Designing an antibody Fv against a Moritella pilin

The target is a pilin from an unclassified Moritella: MSTIIKTSAILGMVVLGGVYFGKPAYESYQITKALTQPINFGETLLPQIDKLIADYDYFPTTEDIAKAGINSSKIPMVAYISSTGDTLNIEGQLKLVLINDGIAPELINQKVIFVKDSNGEWSCSMTVEEQYRPTNCSINPPQQPVYVG

The starting Fv, with heavy (HC) and light (LC) chains each numbered sequentially: VH: DVQLQESGPSLVKPSQTLSLTCSVTGDSIDSGPWSWIRKFPGNRLEYMGYVTPFGHTYYNPSLKSRISITRDTSKNQYYLDLNSVTTEDTATYYCANRAKSYWGQGTLVTVSA VL: DIVLTQSPATLSVTPGNSVSLSCRASQSVKRYLHWYQQKSHESPRLLIKYVSQRMSGIPSRFRGRGRGTRFRLSINSVETEDFGMYFCQQRYNGTFTFGGGTKLEIK

Predicted complex (target, then binder):
Amino acid sequence: MSTIIKTSAILGMVVLGGVYFGKPAYESYQITKALTQPINFGETLLPQIDKLIADYDYFPTTEDIAKAGINSSKIPMVAYISSTGDTLNIEGQLKLVLINDGIAPELINQKVIFVKDSNGEWSCSMTVEEQYRPTNCSINPPQQPVYVG
Amino acid sequence: DVQLQESGPSLVKPSQTLSLTCSVTGDSIDSGPWSWIRKFPGNRLEYMGYVTPFGHTYYNPSLKSRISITRDTSKNQYYLDLNSVTTEDTATYYCANRAKSYWGQGTLVTVSA
Amino acid sequence: DIVLTQSPATLSVTPGNSVSLSCRASQSVKRYLHWYQQKSHESPRLLIKYVSQRMSGIPSRFRGRGRGTRFRLSINSVETEDFGMYFCQQRYNGTFTFGGGTKLEIK
């Protein structure tokens, strides 16, 4: 077989750090890796949310967290943070909404959602397509919060 | 020390509005939710509602159309208005902080012609 | 509406003995059940929140347990300052209700 044929087959592959990727797999890996920043940032907020819950005896609202100085100004990929829950108990959701431009199309307007359940346990979920979710934030978000007036 | 003190009329006529003030000293009303609770003759307690640091309210559904809870952060006070009272609204009214379990000493309000 | 039924209505006990007060909910309130004490001529005070979390300054002889629809407040070795009214309270799913109370009195 000629060297040209073998060279053409090799040129269809991308090499990174000694690991061979197809172009779609490399792009998927980069999308998943980009999610590390908003996930880690959100995780740093959870102790602050827990302190507000202790102080207020309810899950803080978006206005409550803003008063506490919690915002997305340090994380360009996050457009804003919202916080919703039942003001009668400690359950709720902290949502980091990703920007609508300048990031991978798969991430535009997607959300990283931290959920505090009735046992007081945090979990990480997101609206990003499942194939791109990191293992530490791979579950589906709750379909909707229950609001009672 | 944190102190809560209820103030307002001790007698209100039927169909009028019951208006009470809770004055808070030793803590800011921005520090958590502030509640109104009442105790009827016969020792029955009713949770009336609360206001949050940013003015969001919860009202007991049994009172929803008649109750208003407001606040004035410059005076460190919050307020209860209960409209269209009847003799069944005769009770001791308490202001309280739910999260920290601070309570006022209570004020008896009698609704009578 | 979630109804909380407390039993017994009155409980007579000699100081030093232990008691258990019952609170039953008409439907599940998960762990959103709290216990209040009110002594004669005093305001109510929160003893225990979320079933079992004692408030600061509440003696360890007070213990709560339960979940769902059945809850208990235990007082080990009752002391003379413990006499008075005890109320359970729930705040679940947009509602707040109190039980009718149990009067703890000296035998």

All structures and binding effects described here are computed, not measured in a laboratory.

In the first trial, HC T52W, HC F54L and LC Y32Q leave the predicted hold on the target much looser than that of the starting design. The variant cannot be placed reliably, so we have only the old contacts to go on. In CDR-H2, F54 lies against the target's helical E63, D64 and K67, while T52 just grazes target Y58. In CDR-L1, Y32 rests on target N89 and hydrogen-bonds to E91. Losing both rings could be costly, and tryptophan may not fit, but these effects cannot be separated.

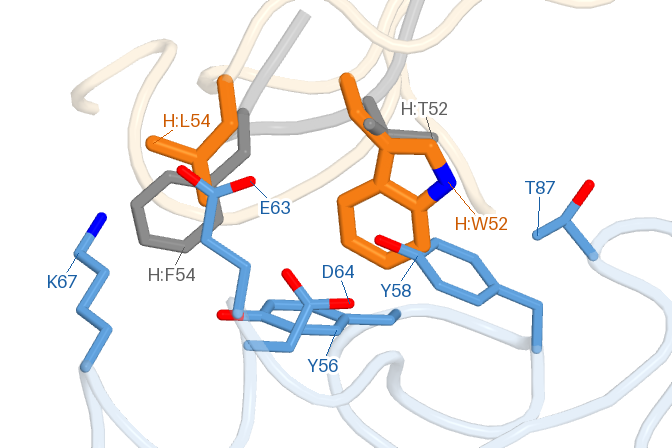
HC F54L and T52W near target Y58, E63, D64 and K67, laid onto the earlier design's pose, with old side chains gray, new ones orange and target residues blue. Only one of the repeated predictions is pictured each time, with dashes for its possible hydrogen bonds; the description keeps to bonds found in a majority of the models.

For the variant with HC R98L, HC A99V and LC N93Q, predicted affinity falls sharply, again without a trustworthy structure. R98, in CDR-H3, normally forms a salt bridge with target D57 and a hydrogen bond to the T87 backbone. Leucine can do neither, making it my first suspect, although valine may also crowd target Y56 and D57, where A99 sits.

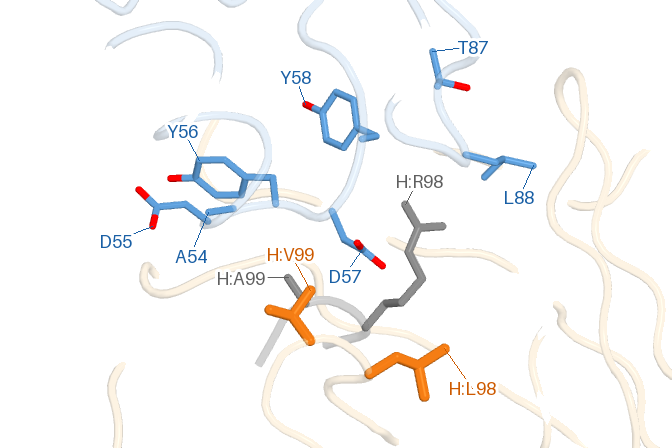
HC R98L and A99V with target Y56, D57 and T87.

With HC G32V, HC F54Y and LC G94V in place, predicted binding stays about level. The valines make contacts where the glycines hardly did, HC V32 with target D55 and LC V94 with target L88. HC Y54 hydrogen-bonds to the target's E63 backbone but leaves D64, and HC Y50 loses some of its contact with target T87. Gains and losses seem to cancel, and the starting design remains the best design so far.

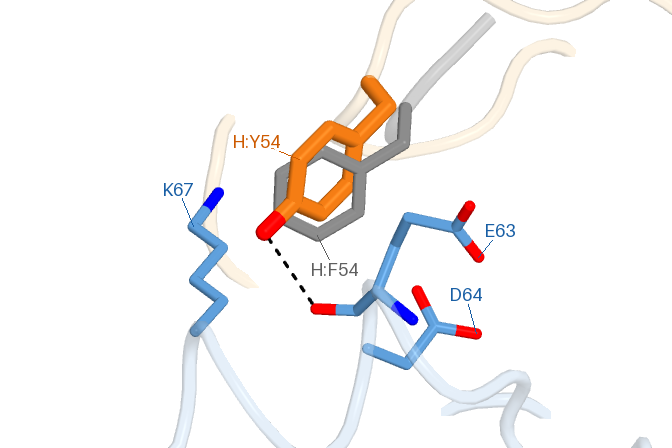
HC F54Y with target E63, D64 and K67.

HC S31W, P33M and A99I together leave the predicted grip far weaker, and the docking is uncertain. In CDR-H1, S31 skims target D55 and Y56, and P33 sits against Y56 and Y58. HC A99 also meets target Y56, so all these mutations add bulk around the same tyrosine, probably more than it can accommodate.

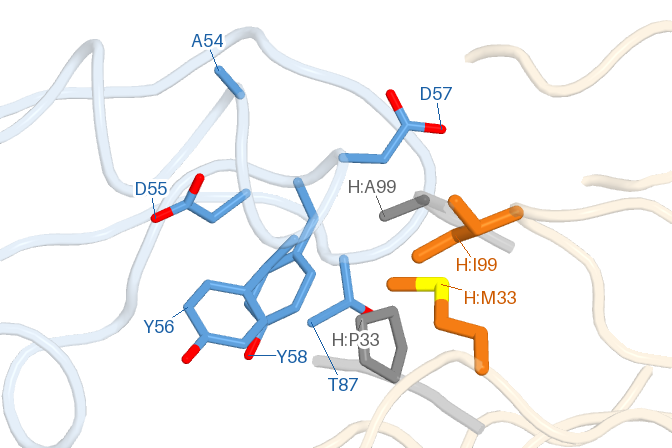
HC A99I and P33M with target Y56, D57 and Y58.

For HC G32P alone, predicted affinity falls, and no dependable complex emerges. The glycine has little contact with target D55 and Y56 to lose. Since valine was tolerated here in combination, I suspect proline's constrained backbone, which could reshape CDR-H1, more than its size.

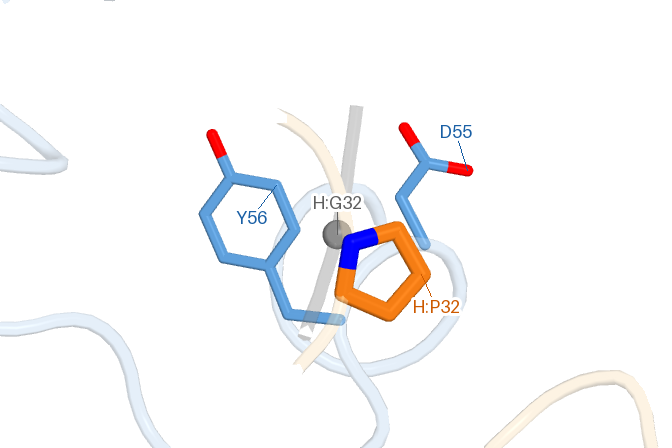
HC G32P with target D55 and Y56.

With HC F54Y and A99P, predicted binding is essentially unchanged, and neither is kept. P99 retains alanine's contacts with target Y56 and D57 and adds D55, while Y54 stays against target K67 but leaves E63 and D64. A compact ring evidently fits at HC 99, and either aromatic seems acceptable at HC 54.

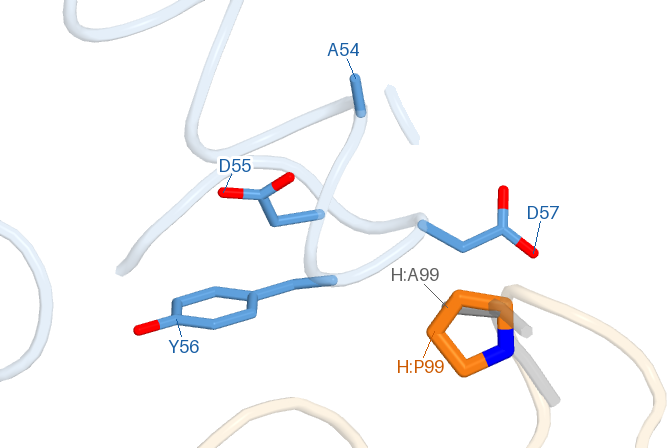
HC A99P with target D55, Y56 and D57.

HC Y50N with LC R91Y loosens the predicted hold greatly, leaving no credible arrangement to inspect. HC Y50 had hydrogen-bonded to both the side chain and backbone of target T87 and leaned on L88; asparagine probably falls short of them. LC R91, in CDR-L3, had made a salt bridge to target D57 and hydrogen bonds to the D57 and L88 backbones. Tyrosine cannot replace that charge. Either loss could explain the result.

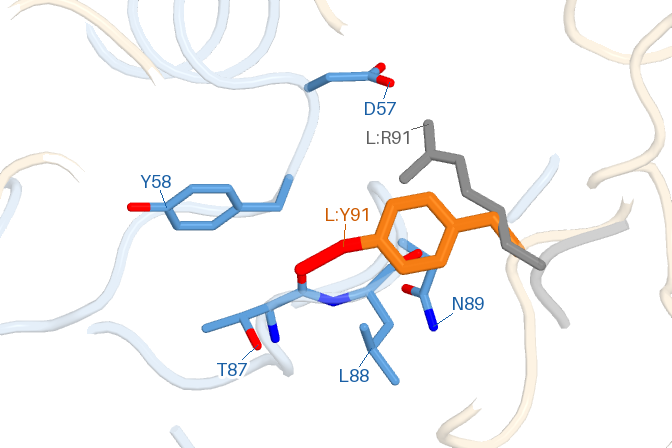
LC R91Y with target D57, T87 and L88.

For the combination of HC F54A, LC K30G and LC F96N, predicted affinity drops, and the binding mode is unresolved. The mutations remove the HC F54 ring from the target helix, the LC K30 salt bridge to target E91, and the LC F96 ring from target L88. The smaller replacements presumably offer little in return.

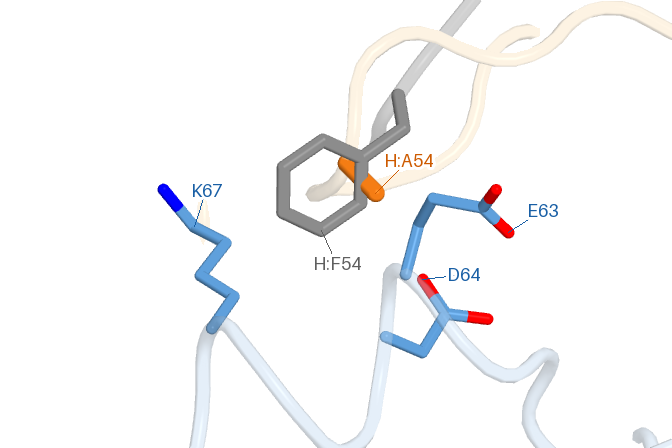
HC F54A with target E63, D64 and K67.

With HC P33T and LC Q53E, predicted binding rises, and this becomes the best design so far. Proline only rested against target Y56 and Y58, whereas threonine hydrogen-bonds to the Y56 backbone. Nearby, HC T52 settles against target T87 and HC R98 against D57, though HC A99 loses Y56. LC position 53, in CDR-L2, makes no lasting contact before or after. The new hydrogen bond is the likelier cause, but neither mutation is tested alone.

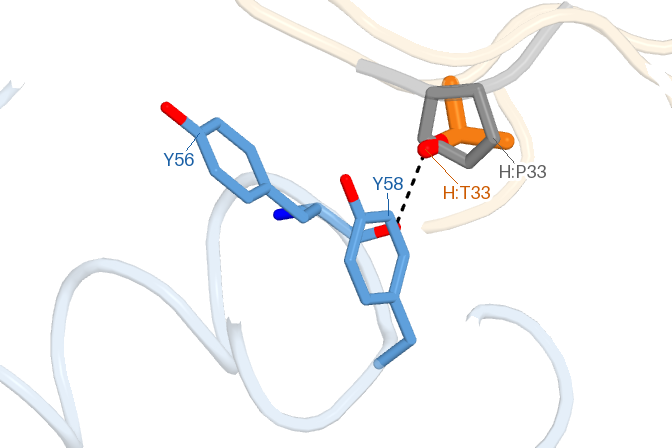
HC P33T with target Y56 and Y58.

LC G94K tightens the predicted hold relative to that design and is carried forward. Where glycine only brushed target L88, this CDR-L3 lysine lies along the leucine and hydrogen-bonds to the D86 backbone, although HC Y50 and Y58 lose their contacts with L88. The earlier valine also reached L88, in a variant with no net gain, so lysine's advantage may be its long aliphatic stem ending in a hydrogen-bond donor.

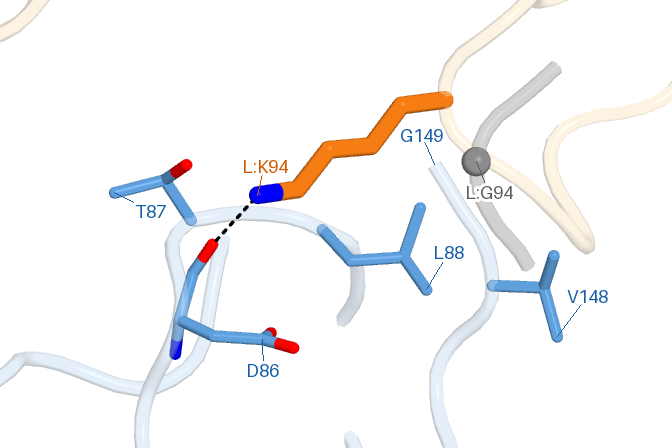
LC G94K with target D86, T87 and L88.

For HC H56R with LC Y50H and Y92N, predicted affinity rises again, and all three join the best design so far. The contacts do not really explain why. HC R56 gives up histidine's hydrogen bond to target E63 and only grazes T61 and T87. LC H50 touches target I90 less than tyrosine did, and LC 92 stays marginal. LC Y32 does gain contact with I90, but HC F54 loses E63 and LC F96 eases off L88. Arginine might suit the acidic surroundings, though that is conjecture.

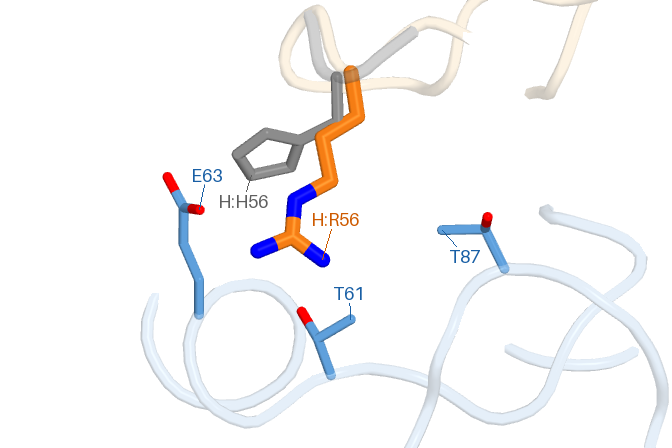
HC H56R with target T61, E63 and T87.

With HC R98Y, LC R31T and LC K94N, predicted binding falls steeply, and the Fv finds no convincing position. By now HC R98 both pairs with target D57 and hydrogen-bonds to the backbones of D57, T87 and L88, a network tyrosine cannot reproduce. The shorter LC residues may also lose R31's contact with target N119 and K94's reach to D86. Each mutation removes a positive charge facing an acidic target.

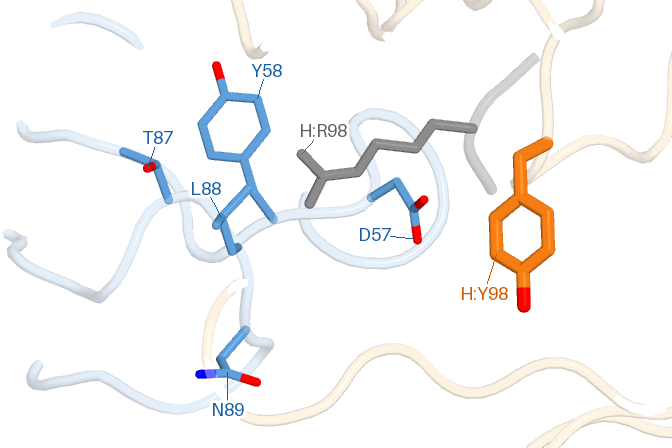
HC R98Y with target D57, T87 and L88.

HC R98K with A99E leaves the predicted hold much looser, and the Fv shifts on the target. K98 keeps the charge but only skims target Y56 and D57, losing the salt bridge and backbone hydrogen bonds. E99 lies against Y56 instead of D57, and HC T33 and LC K94 lose their backbone bonds too. Arginine's broad guanidinium group may matter beyond its charge, but a glutamate introduced beside target D57 could equally drive the shift.

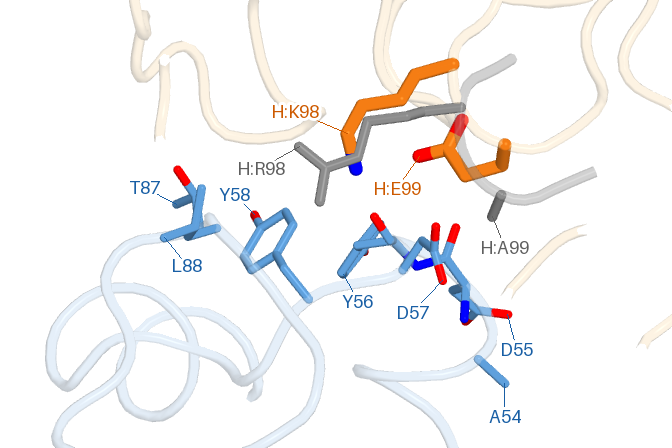
HC R98K and A99E with target Y56, D57, T87 and L88.

For the HC P53A, HC A99I and LC K49R variant, predicted affinity falls a long way, and the modelled pose is unreliable. HC P53 had fitted against target Y56 and Y58, while LC K49, a framework residue, scarcely reached D57. Every variant with valine or isoleucine at HC 99 has fared badly, suggesting little room for branching next to target D57, though other mutations were always present.

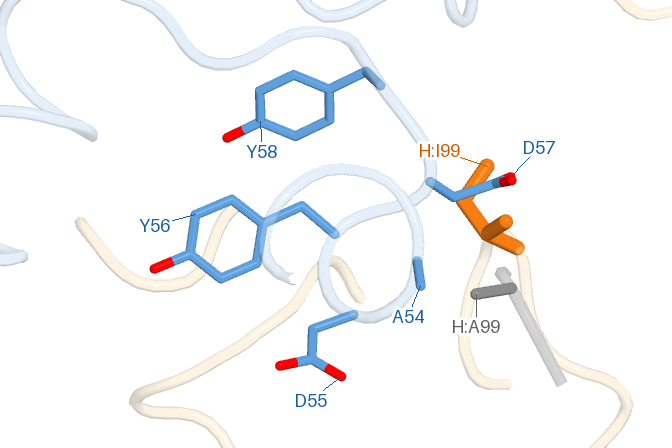
HC A99I with target Y56 and D57, laid onto the earlier design's pose.

With LC H50Y, K94G and F96Y, predicted binding drops markedly. Restoring LC Y50 recovers contact with target I90, but restoring G94 forfeits the D86 hydrogen bond and most contact with L88. LC Y96 only brushes target T87 and L88, while HC R98 loses its hydrogen bonds to both their backbones. The reversal of a helpful lysine and the disturbed arginine are both plausible causes.

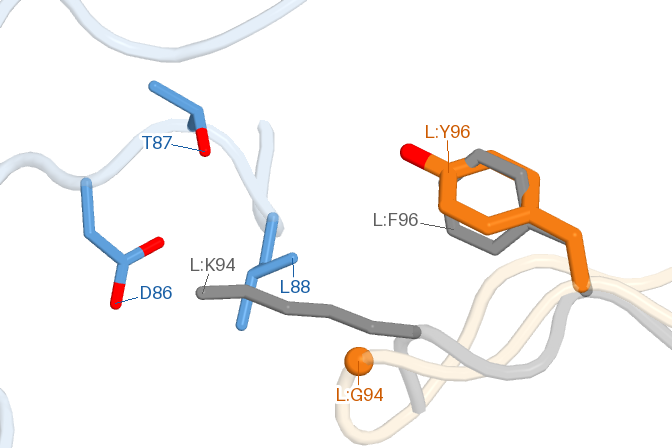
LC K94G and F96Y with target D86, T87 and L88.

LC F96Y by itself leaves the predicted hold far looser than that of the best design so far. Phenylalanine was only lightly touching target L88; tyrosine presses against it and hydrogen-bonds to its backbone. HC R98, however, loses its own bond to that backbone, as in the previous trial. The added hydroxyl appears to compete with the arginine, so a new hydrogen bond can be a poor exchange.

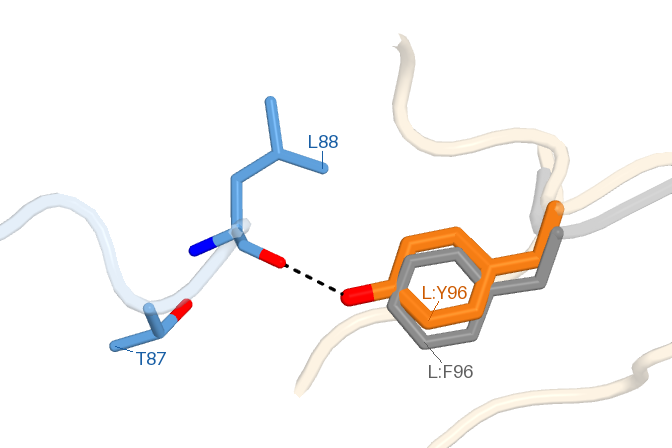
LC F96Y with target T87 and L88.

The best design overall carries HC P33T and H56R with LC Y50H, Q53E, Y92N and G94K. It is predicted to bind far better than the start, through a confidently modelled interface.

Its sequence is: VH: DVQLQESGPSLVKPSQTLSLTCSVTGDSIDSGTWSWIRKFPGNRLEYMGYVTPFGRTYYNPSLKSRISITRDTSKNQYYLDLNSVTTEDTATYYCANRAKSYWGQGTLVTVSA VL: DIVLTQSPATLSVTPGNSVSLSCRASQSVKRYLHWYQQKSHESPRLLIKHVSERMSGIPSRFRGRGRGTRFRLSINSVETEDFGMYFCQQRNNKTFTFGGGTKLEIK

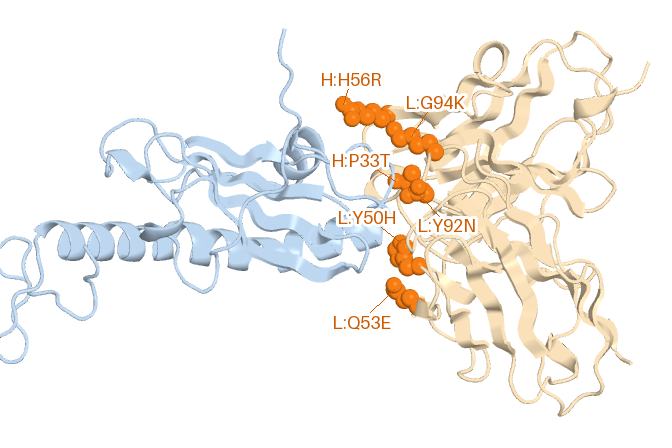
The whole final complex, with the target pale blue, the binder pale orange and side chains that differ from the start as orange spheres.

For this target, the predictions favor a binder centred on D57 and the D86 to E91 loop. Arginines at HC 98 and LC 91 pair with D57, and the former also bonds to exposed backbone. Around them, the preferred design uses tyrosine at HC 50 for target T87, lysine at LC 94 for D86 and L88, and LC K30 and Y32 for E91 and its neighbours. Beside target Y56, it has compact residues: a hydrogen-bonding threonine at HC 33, proline at HC 53 and alanine at HC 99. An aromatic at HC 54 covers the target helix at K67.

The clearest things to avoid are proline at HC 32 and tyrosine at LC 96, each unfavorable alone. Evidence from combined mutations also argues against replacing either central arginine, crowding target Y56, or putting a branched or acidic side chain at HC 99.